Side-chain replacements in a nanobody against an OmpR family regulator

The target is a DNA-binding response regulator of the OmpR family, from Alphaproteobacteria.

Target sequence: MASNQRILLVEDDVLIGMMLADMFDALDLPEPAQATSNEEALALIAAEPLAGALVDINLGDEKGWPVADALAAKNIPFAFTSGGGDVIPPAHAHRKLITKPFRISDIEAALEEFGV

Starting nanobody, numbered sequentially along the chain: AVQLQASGGGFVQPGGSLRLSCAASGFTFGYRNMGWFRQAPGKEREFVSAINHKDGSTYYADSVKGRFTISRDNSKNTVYLQMNSLRAEDTATYYCARKKGFISTISVDEADYDVWGQGTQVTVSS

Predicted structure:
Amino acid sequence: MASNQRILLVEDDVLIGMMLADMFDALDLPEPAQATSNEEALALIAAEPLAGALVDINLGDEKGWPVADALAAKNIPFAFTSGGGDVIPPAHAHRKLITKPFRISDIEAALEEFGV
Amino acid sequence: AVQLQASGGGFVQPGGSLRLSCAASGFTFGYRNMGWFRQAPGKEREFVSAINHKDGSTYYADSVKGRFTISRDNSKNTVYLQMNSLRAEDTATYYCARKKGFISTISVDEADYDVWGQGTQVTVSS
């Protein structure tokens, strides 16, 4: 049901994650689900319905590709976030890429693209 | 496809009541603010009521305040308009609409709405 469909934020930097959550609050959006690692994100994807996701390409020493693969498999729309300089695999080359630092308008545009 | 389907209109005598429904599909209903507008023959479309998604707060045009009640059921992706004490001047086609963006603010301007239902006719006559 629509009332349980959150947006997932996958971001290993705690300050960036807090800023994103603050942007959701500023947009009057429901509190997002948050993960700081591939493992945590994959658990959330398996556990609950999601309306979309923002996935950091670089999660510490890992890449966010396992999360992107899982979201694609469930037809959950998502966008990547990046500090720059990343090469995206062909399987995900069509996904929106949002460059840090974020603006509230970037979040709005992504959610509109997700069909939220 | 993004759709809004309004229903529940009909013929009613002055003083009567009707309940309109607007079923939404193709978007995350619980994230969106919704409104009702109406258009009488020969007149411009006008704001009737709005309901915000964040806290469910409601807003009404002065002409319907106290007589009409907007509500929503997020589990059914539906917004409602309960219309009581109907008058001849309430005769119109009623349209539900989705407000642009996510911020829970009220807009009476139809230009701030991006998805429109087909409308449902309400006729108040003796």

All structures and binding effects here are computed, and only experiments could confirm them.

The first mutant combines F102→Y and I103→A in the nanobody's CDR3, and ranks about level with the start. The tyrosine keeps the phenylalanine's contacts with target L29, E108, L111, E112 and V116, and adds hydrogen bonds to the target backbone. The alanine, however, only grazes target L27, where the isoleucine rested, and binder R32 loses its salt bridge to target E112. Gains and losses may cancel, and the start remains the working design.

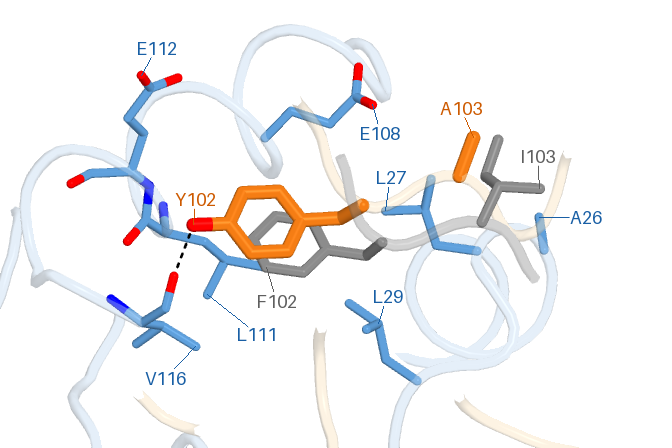
F102→Y and I103→A near target L27, L29, E112 and V116, with old side chains gray, new ones orange and target residues blue. Throughout, dashed lines are the polar contacts of just the one model drawn; the text follows the consensus of the predictions, so the two can differ.

Pairing D55→G in CDR2 with I103→T is predicted to be tolerated, without benefit. Neither residue at 55 holds a steady contact with the target. The threonine leaves target L27 and just brushes E108, while new CDR1 contacts with target S3 and I7 perhaps compensate. Neither replacement is kept.

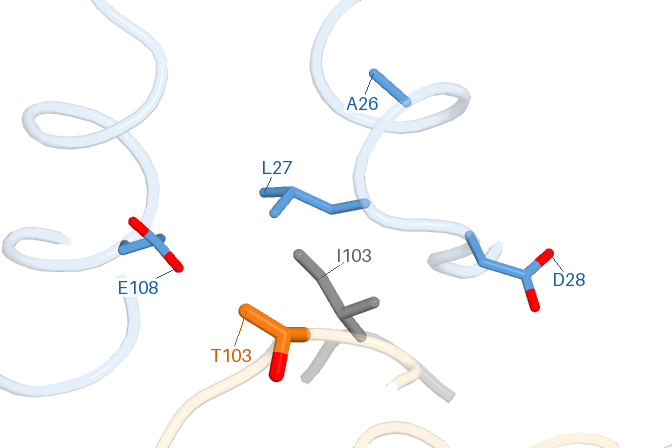
I103→T beside target L27 and E108.

With S104→D in CDR3, the modelled interaction gets weaker. Like the serine, the aspartate lies against target D28 and hydrogen-bonds to it through its own backbone. It also brings one carboxylate close to another, so repulsion is the likely cost. The serine stays.

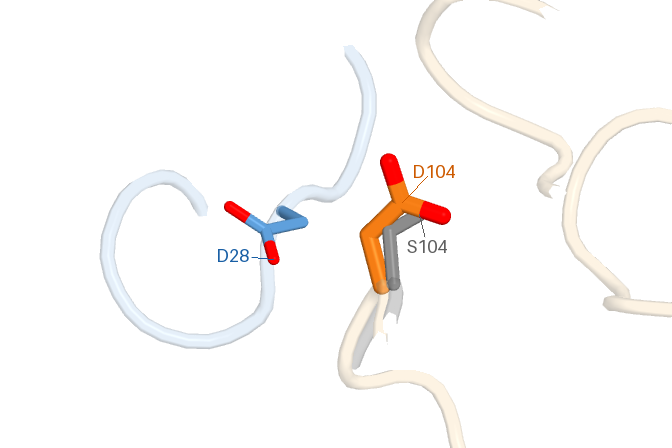
S104→D next to target D28.

Y31→W in CDR1, together with S104→Q, ranks higher. The tryptophan gives up the tyrosine's hydrogen bond to the backbone of target Q5, keeps the contacts with I7, L29, P30 and V116, and reaches R6. The glutamine meets target D28 as the serine did, and binder K54 gains a salt bridge to target D25. A broader ring plausibly covers the hydrophobic patch better, though neither replacement can be credited alone. Both enter the working design.

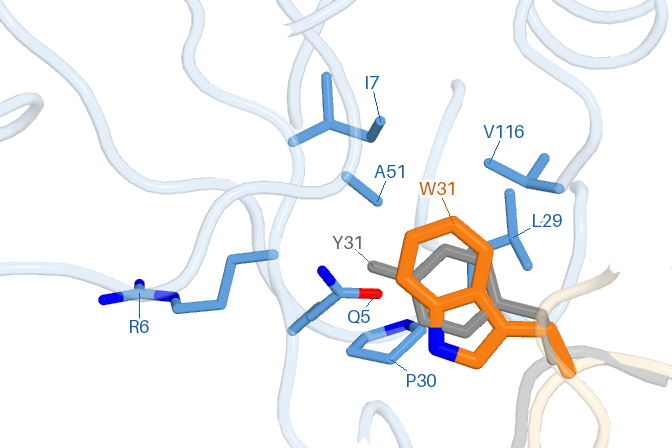
Y31→W among target Q5, R6, I7, L29, P30 and V116.

The mutant carrying H53→Q in CDR2 and I103→Y is far less likely to bind, by the model. In the working design, the histidine leans on target D28 and hydrogen-bonds to its backbone, while the isoleucine covers neighbouring L27. The mutant cannot be placed reliably, so its contacts and each replacement's share of the damage are unknown. It is set aside.

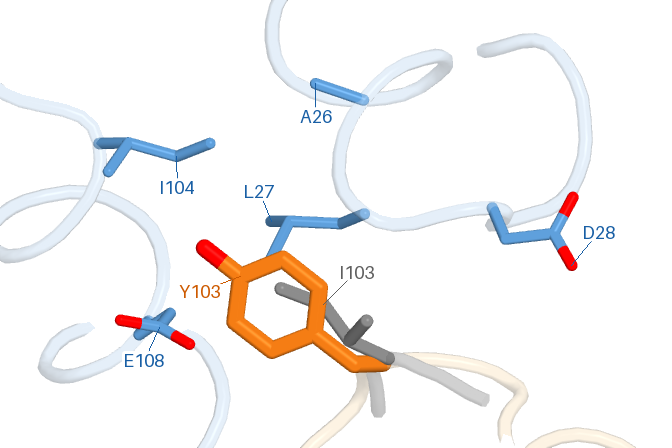
I103→Y with target A26, L27, D28 and E108.

G26→T in CDR1 plus H53→K ranks much lower. Position 26 only skims target G115 before and after. The lysine keeps the hydrogen bond to the backbone of target D28, but neither it nor binder Q104 sits snugly against that residue, and binder K54 loses its bridge to target D25. A looser fit here may outweigh the contacts gained at target E112, although the replacements cannot be separated. Both are dropped.

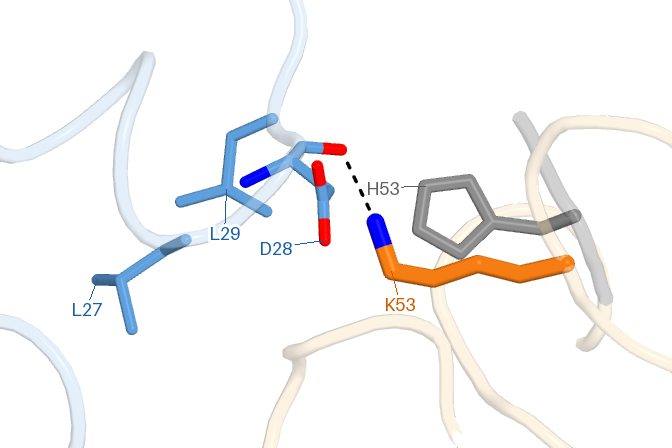
H53→K alongside target L27, D28 and L29.

Combining G30→S in CDR1 with I103→T leaves the modelled interaction essentially unchanged. The serine adds a hydrogen bond to the backbone of target S3, where glycine had no lasting contact, and this time the threonine stays against target L27. A new hydrogen bond may be worth little if it merely replaces one to water. The working design is unaltered.

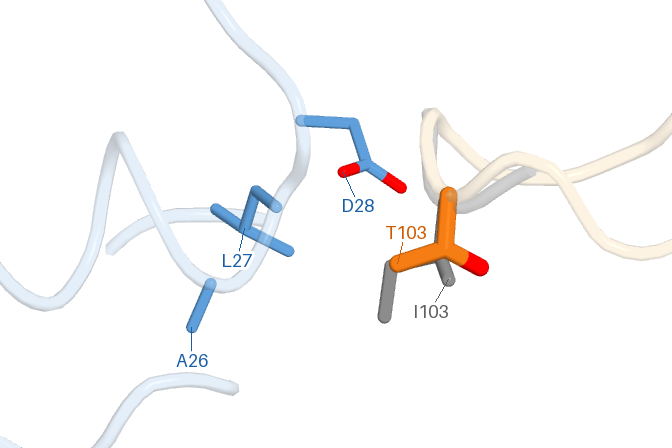
I103→T near target A26, L27 and D28.

W31→G with H53→K is predicted to be severely damaging, and no dependable bound arrangement emerges. Glycine removes the whole ring that covered target I7, L29, P30 and V116, which would plausibly be costly. Yet the lysine, replacing the histidine at target D28, has already appeared in one poor mutant, so either could be responsible. Neither goes forward.

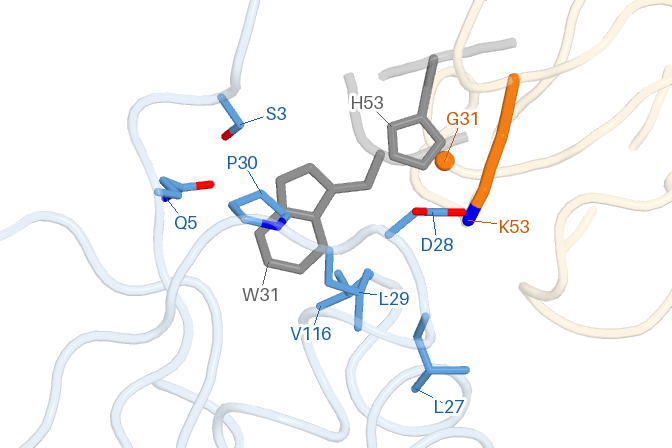
W31→G and H53→K with target D28, L29, P30 and V116.

R98→K, at the base of CDR3, is expected to help. The arginine makes only glancing contact with target E112 and V116, and the lysine makes none that persists, while binder F102 settles against target E112. The shorter side chain may give the loop room, but the contacts explain little of the gain. K98 joins the working design.

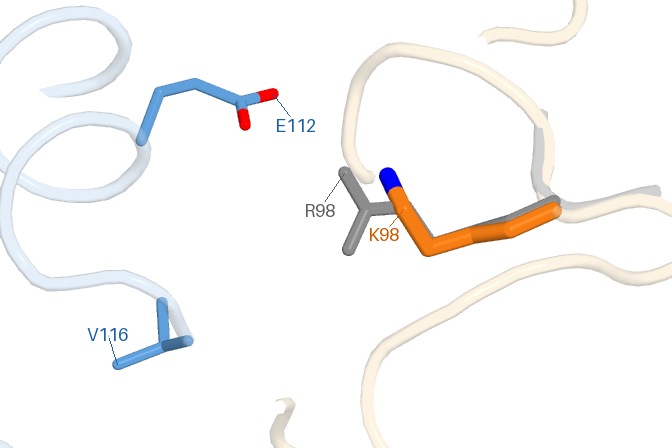
R98→K near target E112 and V116.

On its own, I103→Y makes the modelled interaction much weaker. The tyrosine still lies against target L27, but binder H53 and Q104 lose their hydrogen bonds to target D28, and binder K54 its bridge to target D25. Since mutants with alanine or threonine here are tolerated, excess bulk is the probable fault. It could also account for the earlier result with H53→Q. The isoleucine is retained.

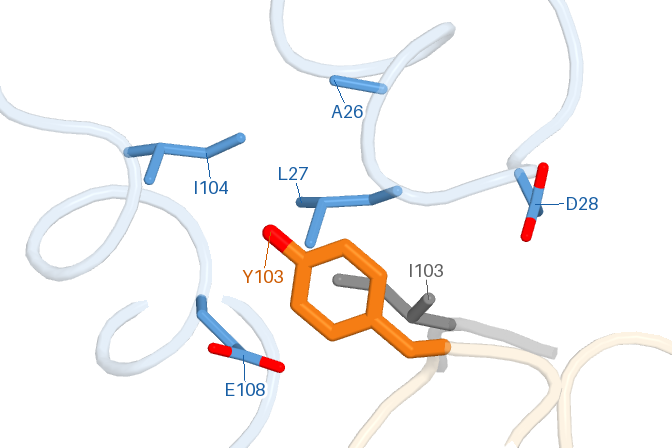
I103→Y beside target L27, D28, I104 and E108.

R32→Y in CDR1 is expected to hurt badly. The arginine forms a salt bridge with target E112 and a hydrogen bond to the backbone of V116, the target's last residue. The mutant's position on the target is too uncertain to read, but a rigid, neutral ring presumably cannot stand in for a long cation at this acidic spot. R32 stays.

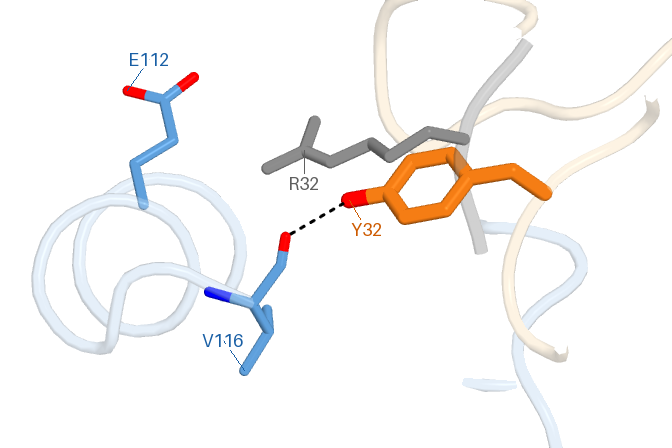
R32→Y with target E112 and V116.

T28→I in CDR1, combined with the reversal Q104→S, is predicted to be advantageous. The isoleucine keeps the threonine's contact with target V116 and extends to Q5. The serine holds the backbone hydrogen bond to target D28 and adds one from its hydroxyl. Either or both may supply the gain, which comes even though binder H53 loses its hydrogen bond to target D28 and binder K54 its bridge to target D25. Both are carried forward.

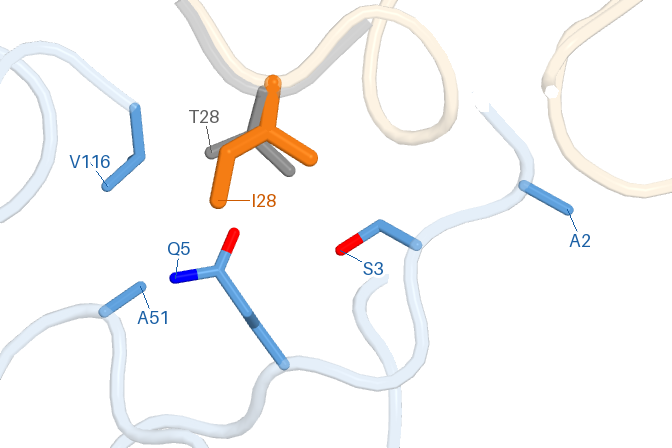
T28→I among target S3, Q5 and V116.

The I28→L mutant ranks lower. Leucine touches the same target residues, Q5 and V116, but over in CDR3 the backbone of binder G101 loses a hydrogen bond to target E112. As the two side chains are isomers, the preference probably reflects shape, with branching near the backbone fitting better. The working design keeps I28.

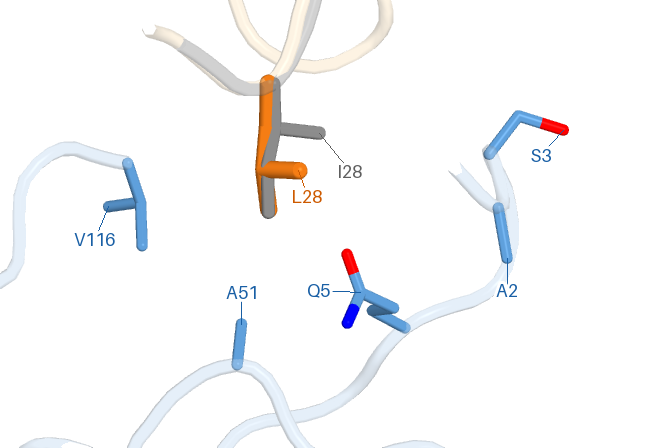
I28→L near target S3, Q5 and V116.

With R32→K and S104→P, the model finds binding far less likely. The lysine still hydrogen-bonds to the backbone of target V116 but loses the salt bridge to E112. Proline rests against target L27 and D28, yet has neither the amide hydrogen nor the hydroxyl to make the serine's bonds to D28. Either loss could matter, and new hydrogen bonds from binder H53 and F102 do not make up the difference. The pair is discarded.

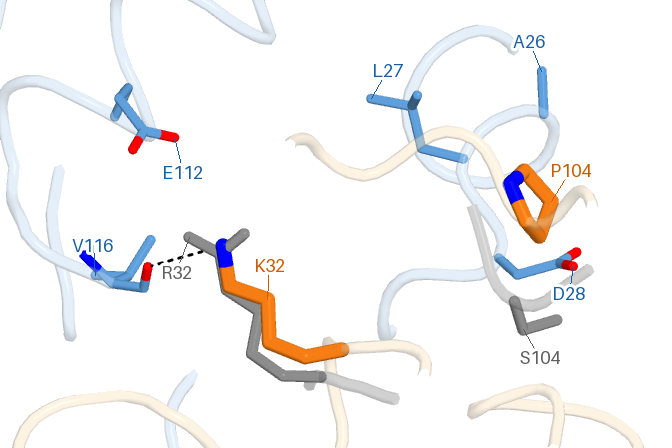
R32→K and S104→P with target L27, D28, E112 and V116.

G26→L together with W31→N ranks far lower, and the model cannot settle on a placement. The glycine sat at the rim, scarcely reaching target G115, whereas the tryptophan covered target I7, L29, P30 and V116. A small polar asparagine seems ill suited to that patch, though leucine could also strain the loop. Neither is adopted.

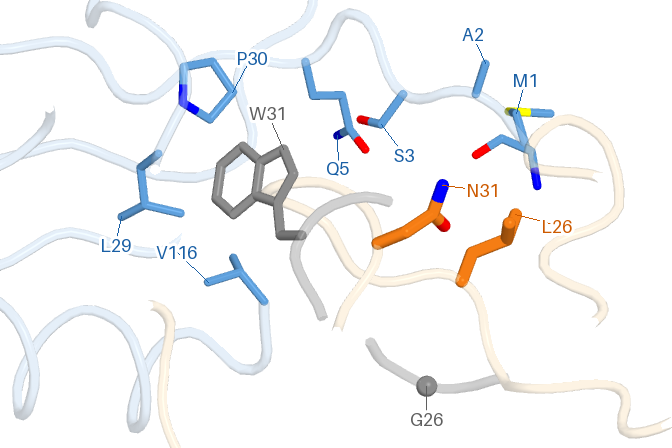
G26→L and W31→N, laid onto the working design's pose, near target Q5, L29, P30 and V116.

The best design carries T28→I, Y31→W and R98→K, with serine restored at 104. It ranks far higher than the start, and its interface is predicted with confidence.

Final sequence: AVQLQASGGGFVQPGGSLRLSCAASGFIFGWRNMGWFRQAPGKEREFVSAINHKDGSTYYADSVKGRFTISRDNSKNTVYLQMNSLRAEDTATYYCAKKKGFISTISVDEADYDVWGQGTQVTVSS

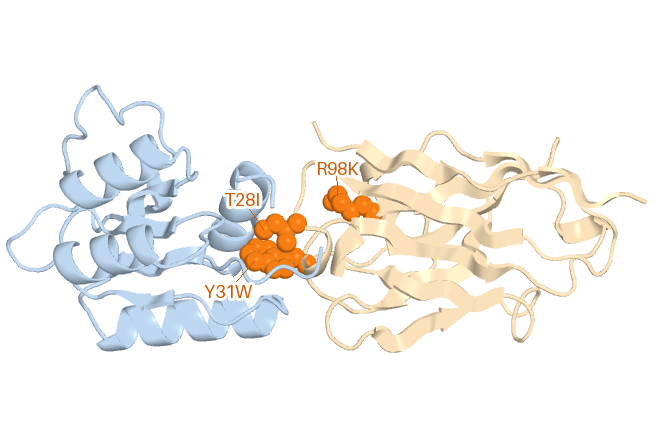
The whole final complex, with the target pale blue, the nanobody pale orange and side chains that differ from the start as orange spheres.

Against this target, the predictions favor a binder with aromatic W31 and F102 over the hydrophobic surface formed by target I7, L29, P30, L111 and V116, and isoleucine in preference to leucine at binder position 28. They favor positive or hydrogen-bonding partners for the surrounding acids: binder R32 for target E112, and binder K54 and S104 for target D28. Lysine is preferred to arginine at 98, and histidine is the safest choice at 53, though it is never replaced alone.

The clearest things to avoid in the binder are tyrosine at 32 or 103 and a negative charge at 104. Paired replacements also argue, less directly, against a small residue at 31, lysine at 32 and proline at 104.